User: What is the target, and how does the starting design sit on it?
The target sequence: MNSEILEKAPIVANILKTLSHEGRLKILCFLIDGEKSVSELETLTQLSQSQLSQYLKKFESMDFVKVRKEGKWSLYSIKSKQLIDLMKSLQRIYCS
The starting binder: DRVTVENFDFGDLRVREVVRDGIAVVAIAPREIRPADITPDTLLATIEADGESGRVRIRKSSAFARSTVTDADLEVLRARALRVARRALQ

In silico complex, binder last:
């Protein structure tokens, strides 16, 4: 039946709690298609630099995103395929 | 901290330009999209220019291939992004 999903409930609940904030959700939505720099995310989300930094730090601590350094640029991307698939599903359901 | 924001039309495109600390980002969307309404589905491309190093990065969205954006459009906006990024350092 659905015993495996019940075992995953604490993990999934934590993900959903994190996504339940508009600013944090915006960041992840813009990362669905691939990596972006902090400056790109600031421009696209229109969050302040301090808010953006705080949210990205939270995402890193939860292993939602990873960072790649290229010269001066810090490039963020979603770390797991499962999170990408979740975000794509939300986009498909509510933004079609 | 000083940030310069400009929103303008460029042909059939809407452009949002943000300059901070010698870095310019130009976000490109269809003209009918207001800058506040740019979403992952309406974003066509971003151009990021570092005025200090002169490096420029262009990222095309999944919607870019179906867009009206030409190579000439990108070159003009690329040159502008670098120019405004450099000016911000003076």
């Amino acid at each position: 039946m659905n015993s495996e999903i019940l075992e995953k409930a604490p993990i999934v609940a934590n993900i959903l709690k994190t996504l339940s904030h508009e600013g944090r959700l915006k960041i992840l939505c813009f990362l669905i298609d691939g990596e972006k720099s902090v400056s790109e995310l600031e421009t696209l989300t229109q969050l302040s630099q301090s808010q953006l930094s705080q949210y990205l730090k939270k995402f890193e601590s939860m292993d939602f995103v990873k960072v790649r350094k290229e010269g001066k640029w810090s490039l963020y991307s979603i770390k797991s395929k499962q999170l990408i698939d979740l975000m794509k599903s939300l986009q498909r359901i509510y933004c079609s | 901290d000083r940030v310069t924001v400009e929103n303008f039309d460029f042909g059939d495109l809407r452009v949002r330009e943000v300059v901070r600390d010698g870095i310019a980002v130009v976000a490109i969307a269809p003209r009918e999209i207001r800058p506040a309404d740019i979403t992952p589905d309406t974003l066509l491309a971003t151009i990021e220019a570092d005025g200090e190093s002169g490096r420029v990065r262009i990222r095309k969205s999944s919607a870019f291939a179906r867009s009206t954006v030409t190579d000439a459009d990108l070159e003009v906006l690329r040159a502008r992004a670098l120019r405004v990024a450099r000016r911000a350092l003076q």

Reply: The target is an HTH arsR-type domain-containing protein from Bacteriovoracales. The binder, a 90-residue minibinder, lays four strands against it. Binder Val18, Val25, Leu43 and Thr46 cover the helix carrying target Glu40, Thr43 and Leu44. Binder Glu48, Arg55 and Arg57 gather around target Trp73, with salt bridges nearby. All structures and effects on binding here come from a model's assessment of the interface, not from measurement.

User: The first round puts tryptophan in place of the binder's Thr42. What happens?

Reply: The prediction is about level, so the starting design remains the running best. Neither side chain makes steady contact with the target from this loop.

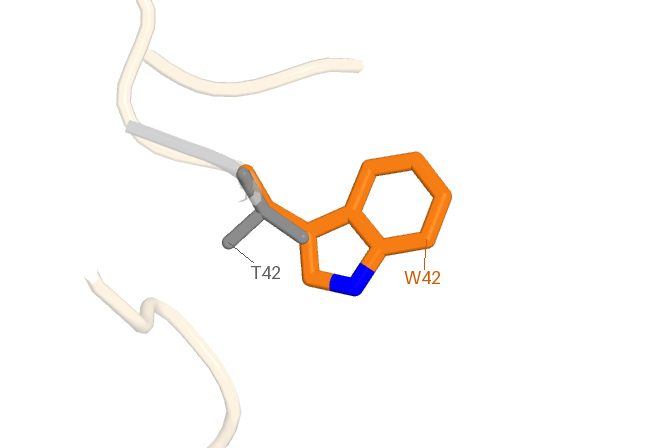
Tryptophan in place of binder Thr42, with old side chains gray, new ones orange and target residues blue, though none is close enough to draw here. The close-ups each come from a single predicted structure, whose polar contacts are dashed; some don't hold up in repeat predictions, and the text doesn't count them.

User: And glutamine in place of Arg20, with glycine in place of Ala36?

Reply: Roughly a tie in silico, and neither is kept. On the second strand, glutamine trades a salt bridge with target Glu42 for a hydrogen bond to target Gln49. Gly36 takes over binder Pro35's backbone bond to target Gln46. Gains and losses may cancel.

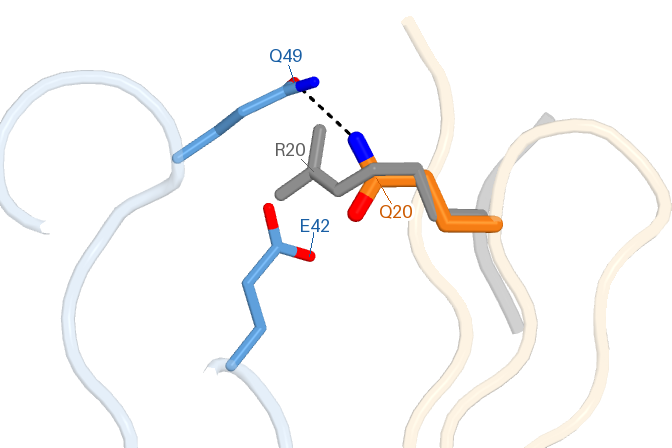
Glutamine in place of binder Arg20, beside target Glu42 and Gln49.

User: What about leucine in place of Arg16, serine in place of Ile23, threonine in place of Ala27 and isoleucine in place of Leu43?

Reply: That variant comes out far behind in the prediction and is dropped, with no reliable placement on the target. Leucine cannot make Arg16's hydrogen bond to the backbone of target Thr43, but any of the four swaps could be responsible.

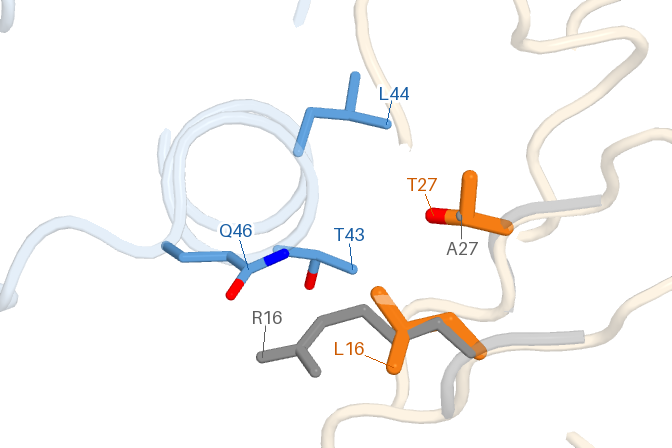
Leucine in place of binder Arg16 and threonine in place of Ala27, overlaid on the earlier pose near target Thr43, Leu44 and Gln46.

User: Alanine in place of Val18, and threonine in place of Asp50?

Reply: The pair underperforms badly in silico and is set aside. Its pose is uncertain, though less bulk against target Thr43 and no charge to pair with target Lys72 are both plausible costs.

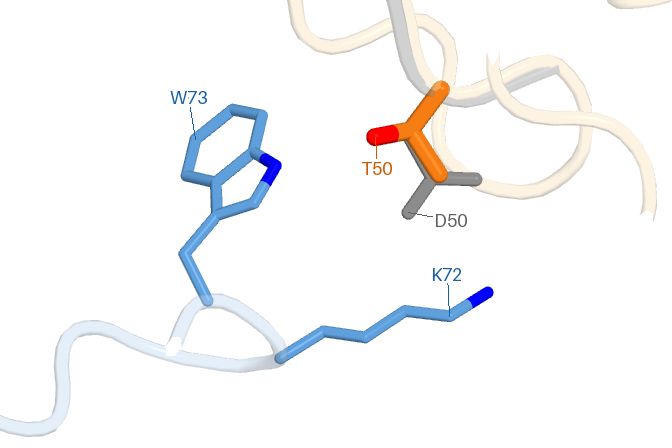
Threonine in place of binder Asp50, overlaid on the earlier pose near target Lys72 and Trp73.

User: How does histidine in place of Val26 fare?

Reply: It comes out ahead in the prediction and becomes the running best. Neither residue at this third-strand position steadily touches the target. Binder Ile23 now rests against target Lys72, but the contacts offer no clear explanation.

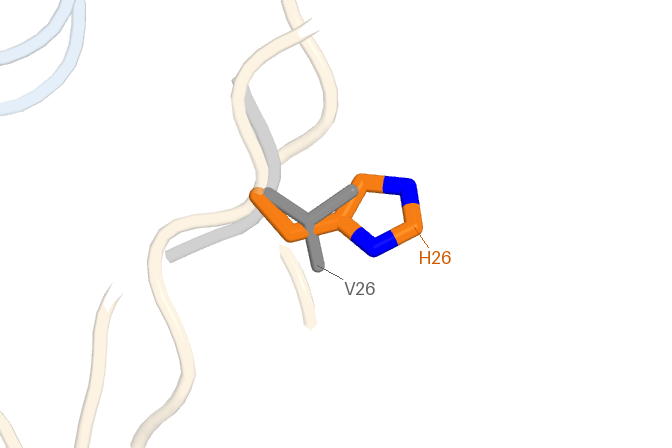
Histidine in place of binder Val26, with no target residue close enough to draw.

User: Then tryptophan in place of Ile23?

Reply: It is expected to be a weaker binder, so Ile23 stays. The ring touches target Trp73 as well as Lys72, but binder Arg20, Val25 and Asp50 lose packing against target Glu42, Glu40 and Lys72, respectively. Its bulk may unsettle the surrounding fit.

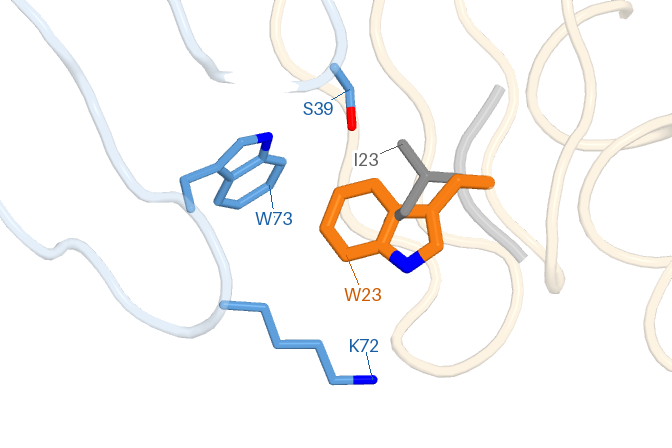
Tryptophan in place of binder Ile23, beside target Ser39, Lys72 and Trp73.

User: Next come tryptophan in place of Arg20, alanine in place of Val25, glycine in place of Ala36 and serine in place of Arg57.

Reply: Together they fall far behind in the prediction, without a dependable pose, and are discarded. They remove the charges that pair with target Glu42 and Glu70 and shrink the side chain covering target Ser39, Glu40 and Thr43. These effects cannot be separated.

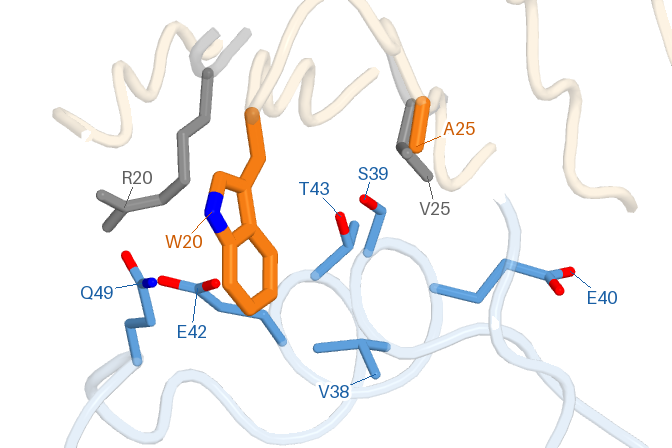
Tryptophan in place of binder Arg20 and alanine in place of Val25, near target Ser39, Glu40, Glu42, Thr43 and Gln49.

User: What of glutamate in place of Ile38, with phenylalanine in place of Arg57?

Reply: This variant underperforms in silico and is not kept. On the fifth strand, phenylalanine lies against target Glu70 and Trp73 but cannot retain the salt bridge to Glu70. Binder Glu38, like isoleucine, only grazes target Phe30, and brings a charge toward that nonpolar ring. Either change might hurt.

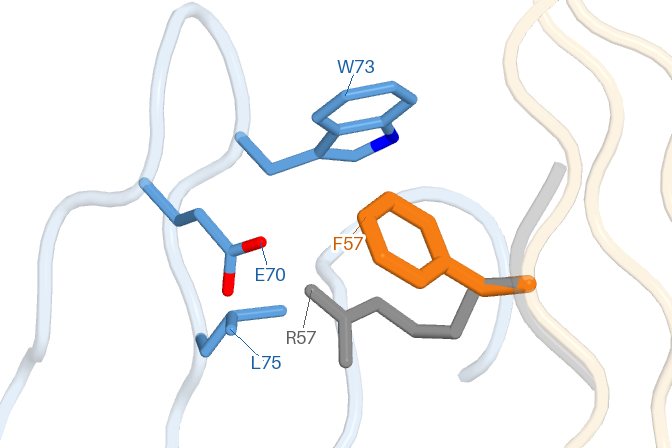
Phenylalanine in place of binder Arg57, beside target Glu70, Trp73 and Leu75.

User: Alanine in place of Glu48, and glutamine in place of Arg59?

Reply: A much weaker binder is expected, with no trustworthy pose, so both are dropped. Alanine cannot make Glu48's hydrogen bonds to target Ser37 and Trp73, and glutamine lacks the charge that pairs with target Glu35 and Glu40.

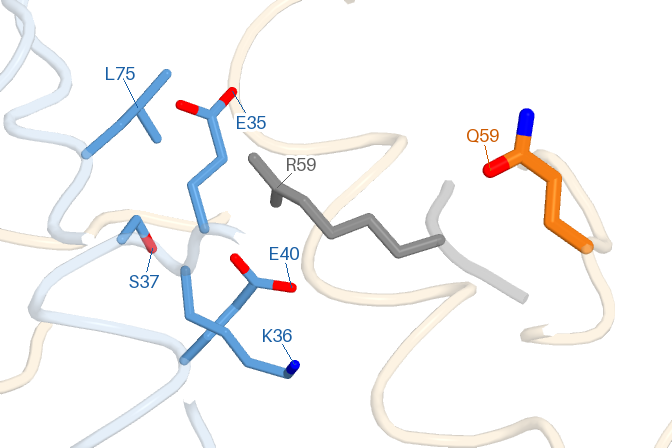
Glutamine in place of binder Arg59, overlaid on the earlier pose near target Glu35, Ser37 and Glu40.

User: And valine in place of Thr39, with aspartate in place of Arg57?

Reply: The variant trails far behind in the prediction, leaving the running best unchanged. Its placement is unresolved. Thr39 only brushes target Phe30, while aspartate would face target Glu70 with a like charge, so repulsion is a plausible but unisolated cause.

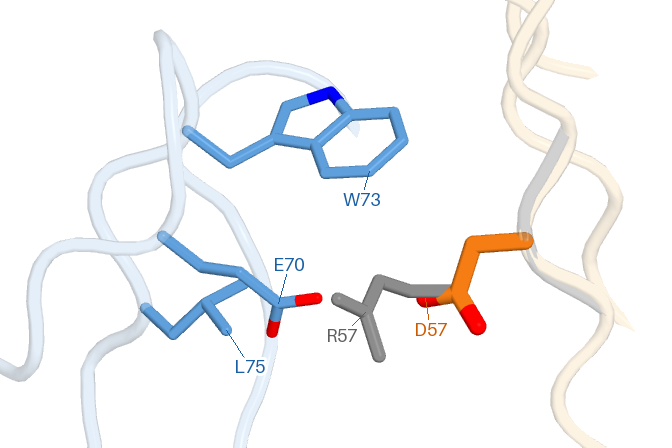
Aspartate in place of binder Arg57, overlaid on the earlier pose near target Glu70, Trp73 and Leu75.

User: How about leucine in place of both Ala27 and Pro35?

Reply: They underperform heavily in silico and are discarded, with no settled pose. Ala27 sits just short of target Thr43 and Leu44, where leucine may not fit. Losing proline could also loosen the loop whose backbone bonds to target Gln46.

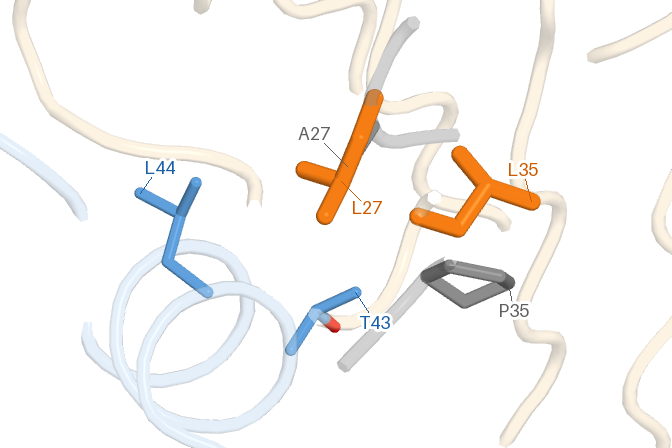
Leucine in place of binder Ala27 and Pro35, near target Thr43 and Leu44.

User: Isoleucine in place of Val25, with tyrosine in place of Thr39?

Reply: This is expected to be a far weaker binder, and neither swap stays. The model cannot place it reliably. Val25 already nestles against target Ser39, Glu40 and Thr43, so an extra carbon might crowd them, as might tyrosine near target Phe30.

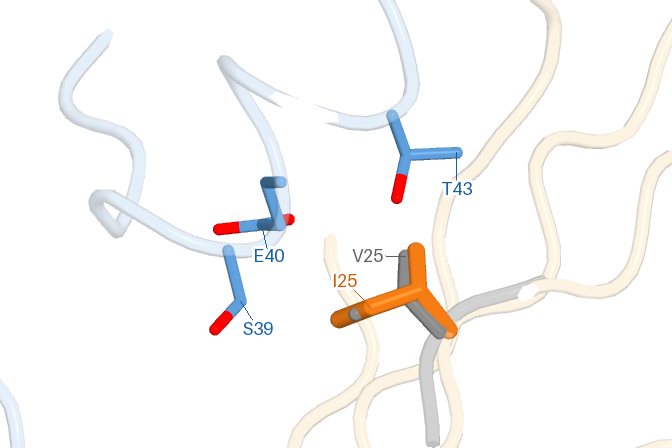
Isoleucine in place of binder Val25, beside target Ser39, Glu40 and Thr43.

User: What about asparagine in place of Val18, tyrosine in place of both Thr46 and Asp50, and methionine in place of Arg59?

Reply: The set comes out far behind in the prediction and is dropped, its pose uncertain. A large ring replaces the small threonine that hydrogen-bonds to target Glu40, and the charges facing target Lys72, Glu35 and Glu40 disappear. No single cause can be assigned.

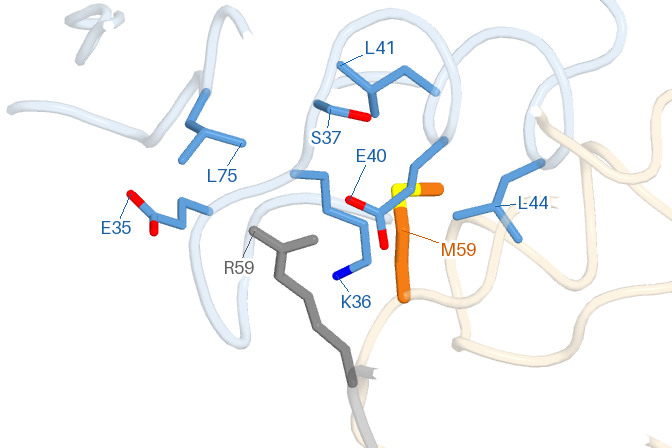
Methionine in place of binder Arg59, overlaid on the earlier pose near target Glu35, Glu40 and Leu44.

User: And asparagine in place of Leu43, glutamine in place of Glu48, histidine in place of Arg57 and serine in place of Arg59?

Reply: They underperform by a wide margin in silico, and none is kept. No convincing pose emerges. Nonpolar packing on target Leu44 and salt bridges to target Glu35, Glu40 and Glu70 are probably compromised together.

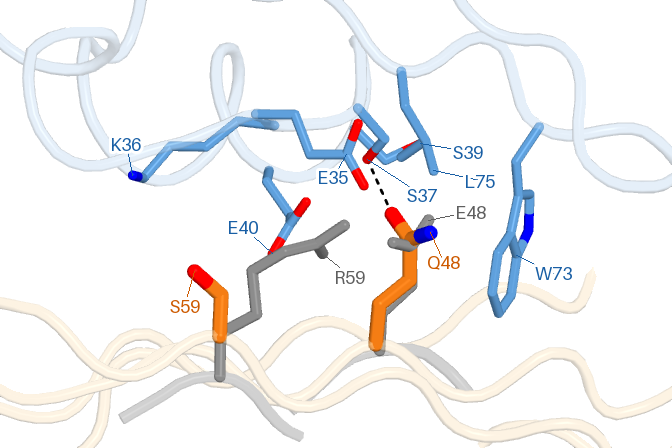
Glutamine in place of binder Glu48 and serine in place of Arg59, near target Glu35, Ser37, Glu40 and Trp73.

User: Methionine in place of Ala29, with leucine in place of Ile38?

Reply: The pair outperforms the running best in silico and replaces it. Where isoleucine only grazes target Phe30, leucine packs against both that ring and target Leu44. Its different branching may suit this nonpolar patch, although Met29, with no steady target contact, could contribute indirectly.

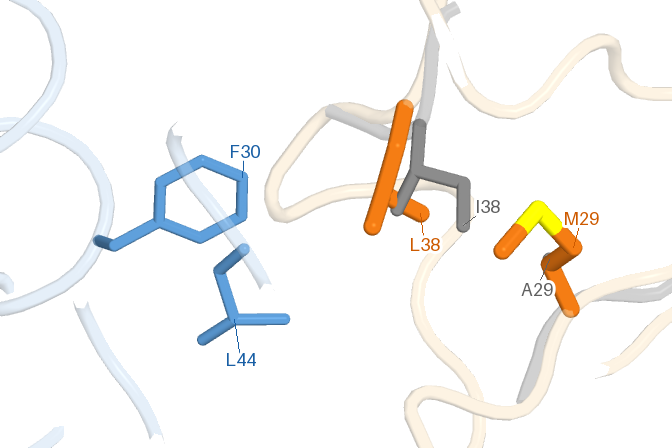
Leucine in place of binder Ile38 and methionine in place of Ala29, near target Phe30 and Leu44.

User: What about proline in place of Arg2, glutamine in place of Val18, glutamate in place of Arg34 and alanine in place of Ser61?

Reply: A stronger binder is expected, and all four carry forward. Gln18 keeps valine's packing on target Thr43, reaches target Glu42 and hydrogen-bonds to both, while binder Arg20 gives up its packing on Glu42. Of the loop swaps, Ala61 just brushes target Asp33 and the others make no steady contact. Glutamine's reach may help, but its share is not isolated.

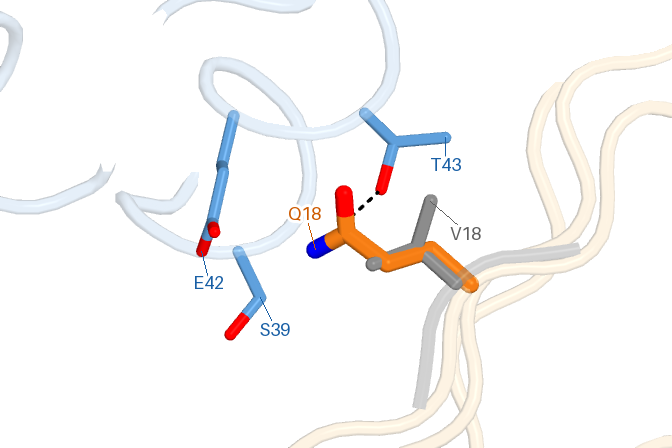
Glutamine in place of binder Val18, beside target Ser39, Glu42 and Thr43.

User: Which design is best overall?

Reply: This latest one, which comes out far ahead of the start in the prediction and has a confidently modelled interface.
Its sequence: DPVTVENFDFGDLRVREQVRDGIAVHAIMPREIEPADLTPDTLLATIEADGESGRVRIRKASAFARSTVTDADLEVLRARALRVARRALQ

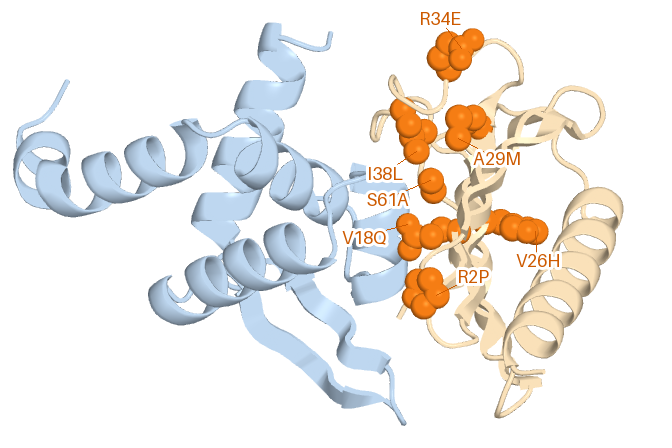
The final complex, with the target pale blue, the binder pale orange and side chains that differ from the start as orange spheres.

User: So what does this target want from a binder?

Reply: The predictions favor close nonpolar packing surrounded by matched polar groups. Binder Leu38, Pro40 and Leu43 cover target Cys29, Phe30 and Leu44, while compact Val25 and Thr46 fit against the helix at target Glu40. Long polar side chains at binder positions 16, 18 and 20 reach target Glu42, Thr43, Gln46 and Gln49. Arginines at binder 55, 57 and 59 meet target Glu70 and Glu40, acids at 50 and 52 meet target Lys72, and binder Glu48 hydrogen-bonds to target Ser37 and Trp73.

The predictions disfavor tryptophan at binder position 23. More tentatively, since those swaps come in groups, they argue against removing the charges at binder 48, 50, 57 and 59 or resizing Val25, Ala27 and Thr46.